# Side-chain changes in a minibinder against a bacterial TOBE domain protein

The target is a bacterial TOBE domain-containing protein. Its binding site lies mainly on β-strands and a connecting loop, where hydrophobic side chains and accessible backbone sit beside several glutamates.

Target sequence: MELLSTEEAAGYLRLHIKRVQALARAGRLPGRRVGRKWLFDRRDLEELLGRPRSRIEPVAGLDLSARNQLRGTIVSVAVEGVMAEVRIRIGEQELVSVITRGSAERLRLAAGDEVIAVIKSTEIMIGREPGAA

Starting binder, 85 residues: MSRRERLRKYTNLLAMEIQELAEEGNEEGKDIWDNLGNYVFWADDESYFYFFKFLYEFVKKYRPNSERFKKAKEGYEILKKEILQ

Computed backbone of the complex, before any changes:
């Protein structure tokens, strides 16, 4: 596994360092934050560069123009009445998305599926752990 | 019934009210309903409770006297104590 710094990733992608940082913070590049640094797996960057432009089917008609896209794997889908709870593993963490039951059915979501969690940037809240900062 | 099952059940009651509000032409309700999957959160009960609280406050504004809301309100008060203390 070859890990690249922001500077190395910038050279590899032929982007400015600030742009790589902005893309990483926005979830547009597959990177990991370790302390104050971003690290990028070269294989993930190679996959990104070689991939055809993906088409992401919006949930509930979402405008994708200012969005974060997190690649993950569905852990479970739990239907409850008019909604579906979708649990997604992204790297070492798990997220939950609650969508309409109809959306889950249209997307044919099932455990094990590779998906992209799309998060509108204005819906992300930043908090700080008490005492840790 | 587990805490997560209760969270799902009460949240569904609120989602049903939001669906109806959207069908009736409530623009805020339509926005929430059409964008439901945009409310992504960590897979823990506290994070889920804050999502539940978000829907709860919206439905409280428009349908405070509905039977589904009254049931969700009971769950809200109990779950708030259990999760946030």
């Amino acid at each position: 596994m070859e890990l690249l710094s922001t500077e190395e990733a910038a050279g590899y992608l032929r982007l400015h360092i600030k742009r790589v940082q902005a893309l990483a913070r926005a979830g547009r590049l597959p990177g990991r934050r370790v302390g104050r640094k971003w690290l990028f797996d070269r294989r993930d960057l190679e996959e990104l560069l070689g991939r055809p432009r993906s088409r992401i089917e919006p949930v509930a008609g979402l405008d994708l123009s200012a969005r974060n896209q997190l690649r993950g794997t569905i852990v479970s889908v739990a239907v409850e009445g008019v909604m579906a709870e979708v649990r997604i593993r992204i790297g070492e963490q798990e997220l939950v998305s609650v969508i309409t039951r109809g959306s889950a059915e249209r997307l044919r979501l099932a455990a094990g599926d590779e998906v992209i969690a799309v998060i509108k940037s204005t819906e992300i809240m930043i908090g700080r752990e008490p005492g840790a900062a | 019934m587990s805490r997560r099952e209760r969270l799902r059940k009460y949240t569904n009651l609120l989602a049903m009210e939001i669906q109806e509000l959207a069908e009736e032409g409530n623009e805020e309700g339509k926005d929430i309903w059409d964008n439901l999957g945009n409310y992504v959160f960590w897979a823990d009960d506290e994070s889920y409770f804050y999502f539940f609280k978000f829907l709860y406050e919206f439905v409280k504004k428009y349908r405070p006297n509905s039977e589904r809301f009254k049931k969700a309100k009971e769950g809200y008060e109990i779950l708030k104590k259990e999760i946030l203390q």

All structures and binding outcomes here are computed predictions, not measurements.

The binder meets the site with three helices and a loop, which forms backbone hydrogen bonds along the target strand from Glu94 to Val98. Each step changes the template, meaning the best design so far.

## Step 1: Ala15Asp and Ala43Tyr

In helix 1, Ala15 grazes target Val82, while loop residue Ala43 shares a backbone hydrogen bond with target Glu94. The changes leave the predicted hold on the target far looser, and both are dropped. The variant cannot be placed reliably. A carboxylate near hydrophobic surface or a bulky ring beside the strand could be responsible.

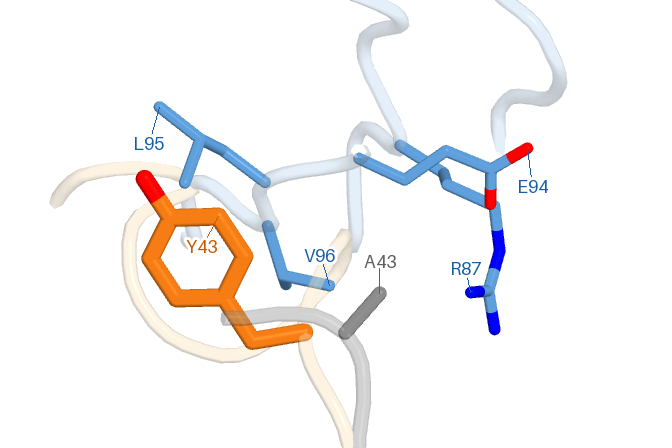
Ala43Tyr, overlaid on the template's pose near target Arg87 and Glu94 to Val96, with the old side chain gray, the new one orange and target residues blue. Each close-up shows one of several predicted models, with close polar atoms joined by dashes; the discussion ignores those that don't recur across predictions.

## Step 2: Phe51Leu

Phe51, in helix 3, rests against target Val98. The predicted outcome of Phe51Leu is a large loss of engagement, so phenylalanine stays. No dependable binding geometry emerges; leucine may be too small to fill the ring's space between helix and target.

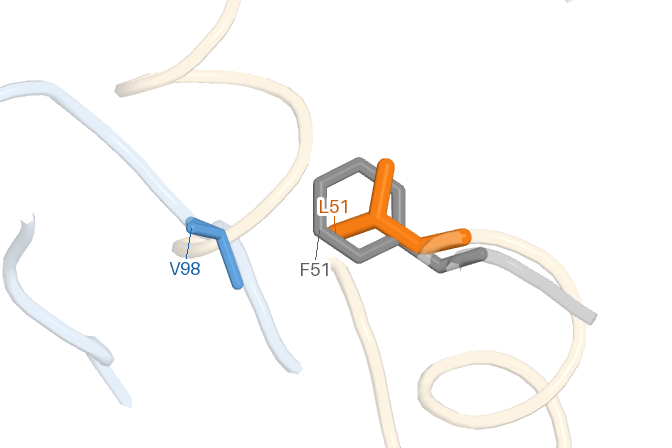
Phe51Leu, overlaid on the template's pose beside target Val98.

## Step 3: Tyr39Arg

Loop residue Tyr39 makes glancing contact with target Val96, Ser97, Val98 and Glu123. With Tyr39Arg, modelled binding gets better, and the change enters the template. Arginine only brushes Val96, so direct contacts do not explain the gain. Longer-range attraction to Glu123 is plausible, although no salt bridge appears.

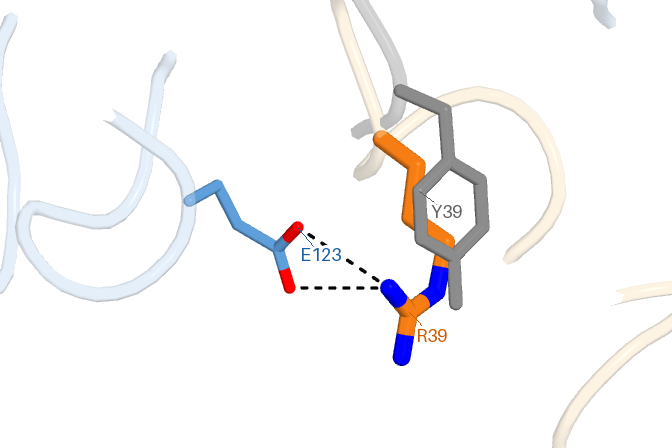
Tyr39Arg with target Glu123.

## Step 4: Ala43Pro

Ala43 lies against target Glu94 and bonds to its backbone. Adding Ala43Pro is expected to make binding tighter, and it is carried forward. Proline, which lacks an amide hydrogen, loses that bond but contacts both Glu94 and Arg87. Binder Ala15 and Tyr48 gain contact with target Met83 and Val98, respectively, while some other packing lapses. The ring may stiffen the loop in a shape suited to the strand.

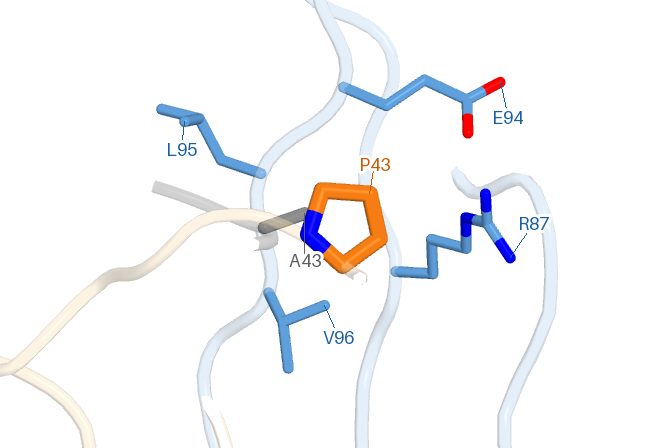
Ala43Pro with target Arg87 and Glu94 to Val96.

## Step 5: Arg4Tyr

Arg4, in helix 1, forms a salt bridge with target Glu85. Arg4Tyr does not appreciably change predicted binding, and the template keeps arginine. Tyrosine lies against Glu85 and hydrogen-bonds to it, and binder Lys9 gains a salt bridge with target Glu80. These gains may offset the original bridge and the packing lost elsewhere.

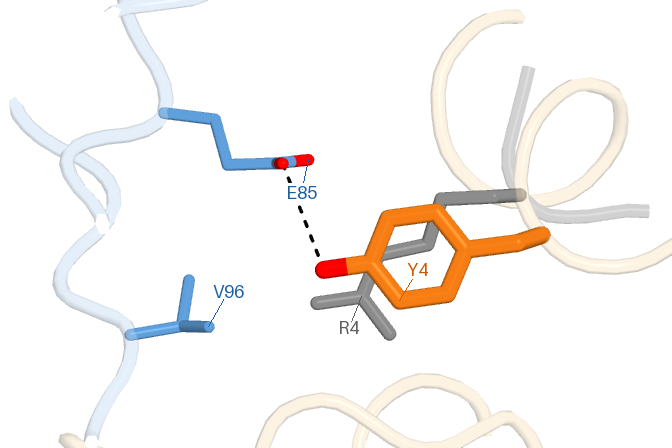
Arg4Tyr with target Glu85 and Val96.

## Step 6: Lys9Leu and Thr11Asn

In helix 1, Lys9 skims target Glu80 and Thr11 sits against target Met83. The pair leaves the modelled hold looser and is not kept. Leu9 remains peripheral, Asn11 scarcely reaches Met83, and binder Arg4 loses its salt bridge with target Glu85, despite new contacts elsewhere. Losing threonine's methyl group beside methionine may matter, but neither change is tested alone.

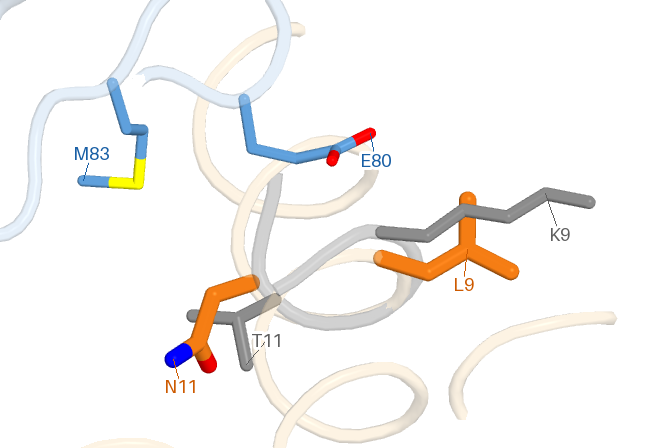
Lys9Leu and Thr11Asn with target Glu80 and Met83.

## Step 7: Phe41Leu and Trp42His

In the loop, Phe41 bonds to the backbone of target Val96 and contacts both Val96 and Val98. Trp42 only grazes target Gln93, Glu94 and Val96. The computed outcome for engagement is an improvement, and both changes join the template.

Leu41 keeps the bond and packing at Val96, while His42 makes little contact. Binder Pro43 now reaches Val96, and binder Leu36 shifts from target Val98 and Ile99 to Met83. Smaller side chains may let the loop settle better, though the credit belongs to the pair.

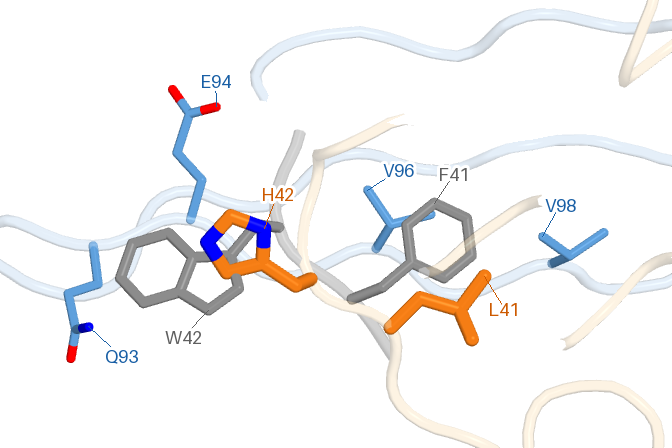
Phe41Leu and Trp42His with target Gln93, Glu94, Val96 and Val98.

## Step 8: Leu41Ile and Phe51Pro

Leu41 engages target Val96, and Phe51 now spans target Met83 and Val98. With these changes, predicted binding gets much worse, and the template stands. Ile41 retains the backbone bond and adds contact with Val98, whereas Pro51 has no stable target contact. Proline is the likelier cause, since it removes the aromatic ring and can distort helix 3.

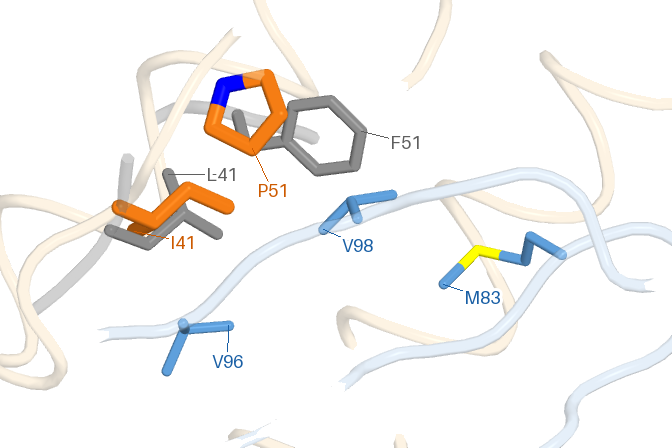
Leu41Ile and Phe51Pro with target Met83, Val96 and Val98.

## Step 9: Met16Phe and Arg39Leu

Met16, in helix 1, contacts target Val82, and Arg39 brushes target Val96 and Ser97. Adding both changes is predicted to make binding far weaker, so neither is kept. The contacts are essentially unchanged and do not explain the loss. A rigid ring may fit poorly at Val82, or the loop may miss its positive charge.

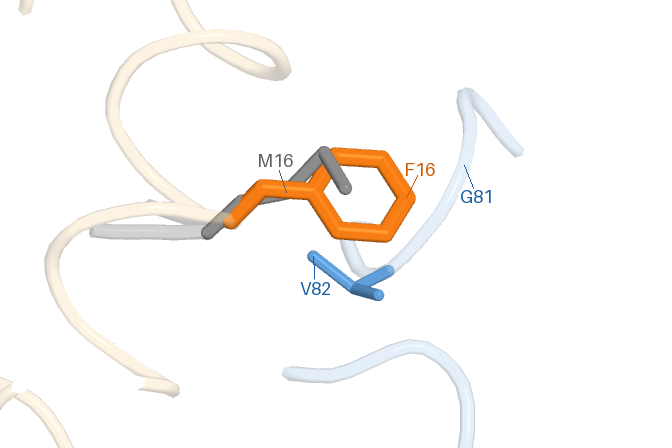
Met16Phe with target Gly81 and Val82.

## Step 10: Trp33His

Trp33, in helix 2, covers target Val82 and Thr100. Trp33His hurts modelled binding and is discarded. Histidine retains only marginal contact with Thr100, suggesting that its smaller, more polar ring cannot span this patch.

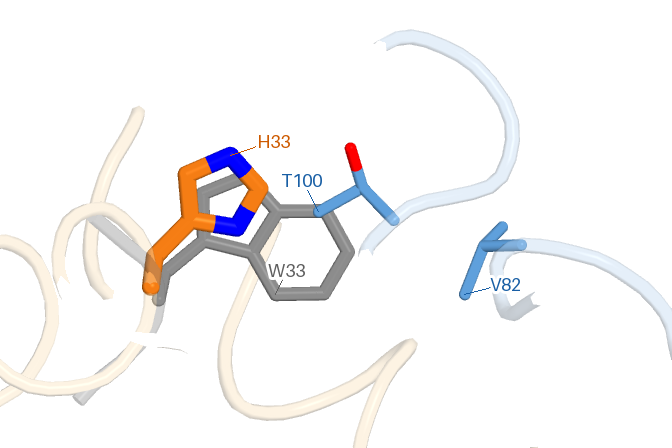
Trp33His with target Val82 and Thr100.

## Step 11: Tyr48Glu

Tyr48, in helix 3, lies against target Glu85 and Val98. Tyr48Glu leaves the computed hold far looser, and tyrosine stays. The variant has no reliable placement. Glutamate probably both sacrifices aromatic packing and brings a repelling charge toward Glu85.

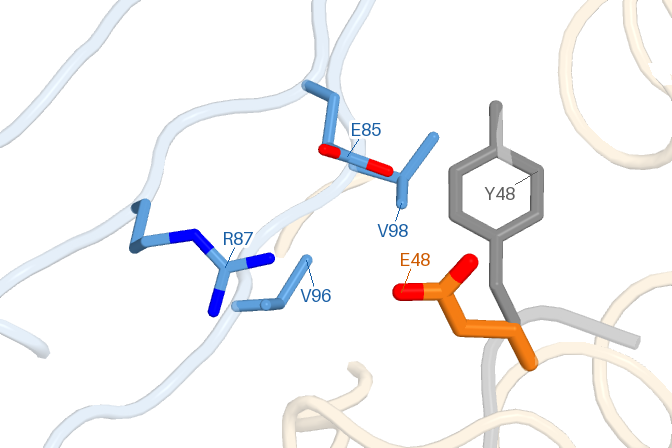
Tyr48Glu, overlaid on the template's pose near target Glu85, Arg87, Val96 and Val98.

## Step 12: Arg39Asp

Arg39 has only light contact with target Val96 and Ser97. The predicted outcome of Arg39Asp is a loss of engagement, and arginine is retained. Aspartate sits close to the like charge of target Glu123, and binder Pro43 loses contact with Val96. Repulsion would fit the electrostatic reading of step 3.

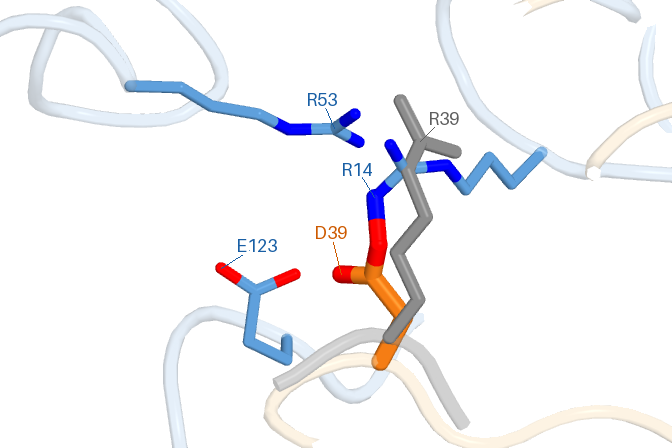
Arg39Asp, with the template overlaid on the new pose, and target Arg14, Arg53 and Glu123.

## Step 13: Lys30Arg

Lys30, in helix 2, makes no lasting contact with the target. With Lys30Arg, modelled binding stays about where it was, as does the template. Arginine also finds no steady partner, consistent with a conservative swap outside the interface.

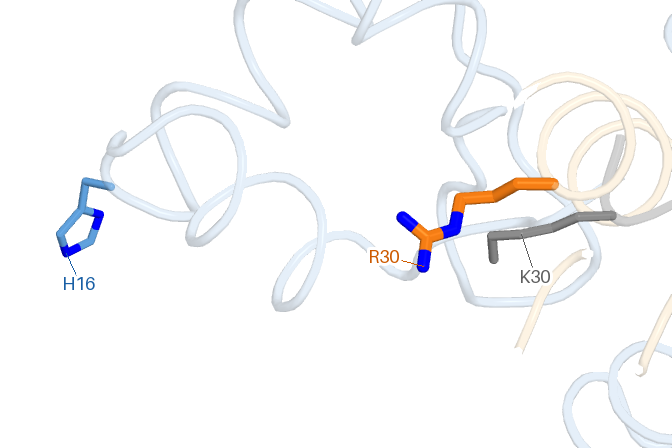
Lys30Arg with target His16.

## Step 14: Ala15Arg and Leu36Tyr

Ala15 and loop residue Leu36 both contact target Met83. Adding these changes is expected to make binding much weaker, and both are dropped. No trustworthy complex is obtained. Either larger side chain could crowd Met83, and, as in step 1, a charge at position 15 may suit this hydrophobic patch poorly.

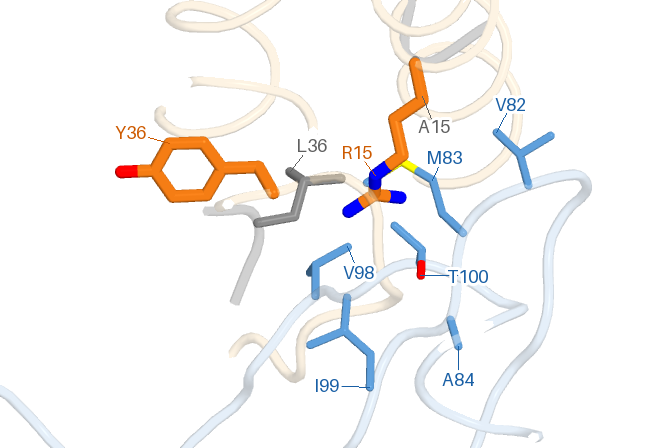
Ala15Arg and Leu36Tyr, overlaid on the template's pose near target Val82 to Ala84 and Val98 to Thr100.

## Step 15: Arg8Ala and Arg39Gln

Arg8, in helix 1, lies across target Ala78, Glu80 and Glu85, forming a salt bridge with the last; Arg39 skims the target strand. The changes severely hurt predicted binding and are rejected. Ala8 reaches only Glu80, Gln39 remains peripheral, and binder Tyr48 loses its packing. The missing salt bridge is a likely contributor, although both changes remove positive charge near an acidic site.

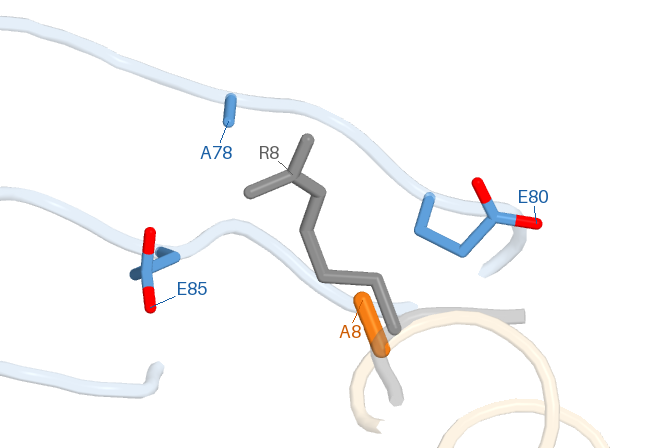
Arg8Ala with target Ala78, Glu80 and Glu85.

## Step 16: Glu27Asn and Leu41Asn

Glu27, in helix 2, has no persistent target contact, while Leu41 engages target Val96. The pair leaves the predicted hold far looser and is not adopted. Asn27 stays off the interface and Asn41 keeps the bond and contact at Val96, though binder Pro43 loses its contact there. These shifts hardly explain so large a loss. A polar amide beside valine may be costly, but an effect of Glu27Asn cannot be excluded.

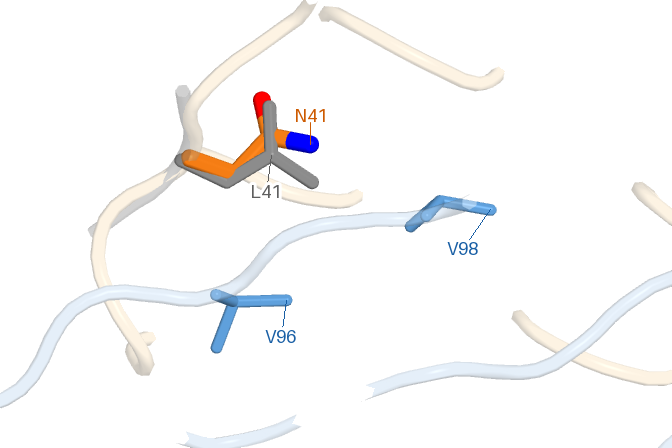
Leu41Asn with target Val96 and Val98.

## The design with Tyr39Arg, Phe41Leu, Trp42His and Ala43Pro

The best design is the template from step 7, predicted to bind far better than the starting binder. All four retained changes lie in the loop.

Final sequence: MSRRERLRKYTNLLAMEIQELAEEGNEEGKDIWDNLGNRVLHPDDESYFYFFKFLYEFVKKYRPNSERFKKAKEGYEILKKEILQ

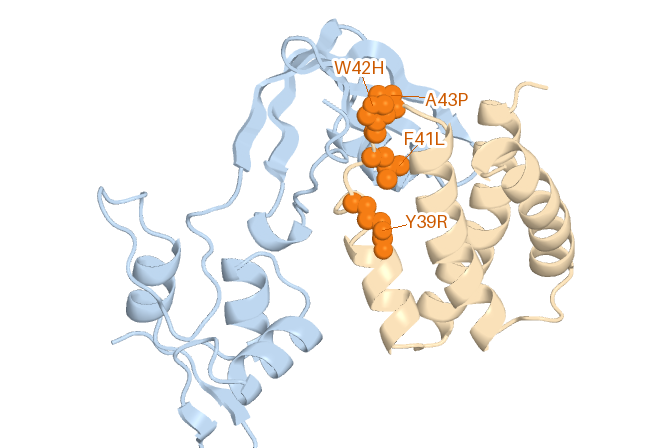
The final complex, with the target pale blue, the binder pale orange and side chains that differ from the start as orange spheres.

## What the target wants from a binder

The predictions favor a loop in which binder Gly37 and Leu41 bond to the backbone of target Val98 and Val96, with binder Val40 against target Leu95 and Ile119. This loop does best with arginine at 39, proline at 43, and leucine and histidine together at 41 and 42.

Around it, the models favor large aromatics: Trp33 over target Val82 and Thr100, and Tyr48 and Phe51 around target Val98. Binder Ala15, Met16 and Leu36 supply nonpolar contact with target Val82 and Met83. Binder Arg4 and Arg8 pair with target Glu85, although tyrosine serves about as well at 4.

The predictions argue against acidic residues at binder positions 39 and 48, and smaller side chains at 33 and 51. Less certainly, because the evidence comes from paired changes, they also disfavor removing Arg8, adding charge at 15, adding bulk at 16 or 36, and placing asparagine at 11 or 41.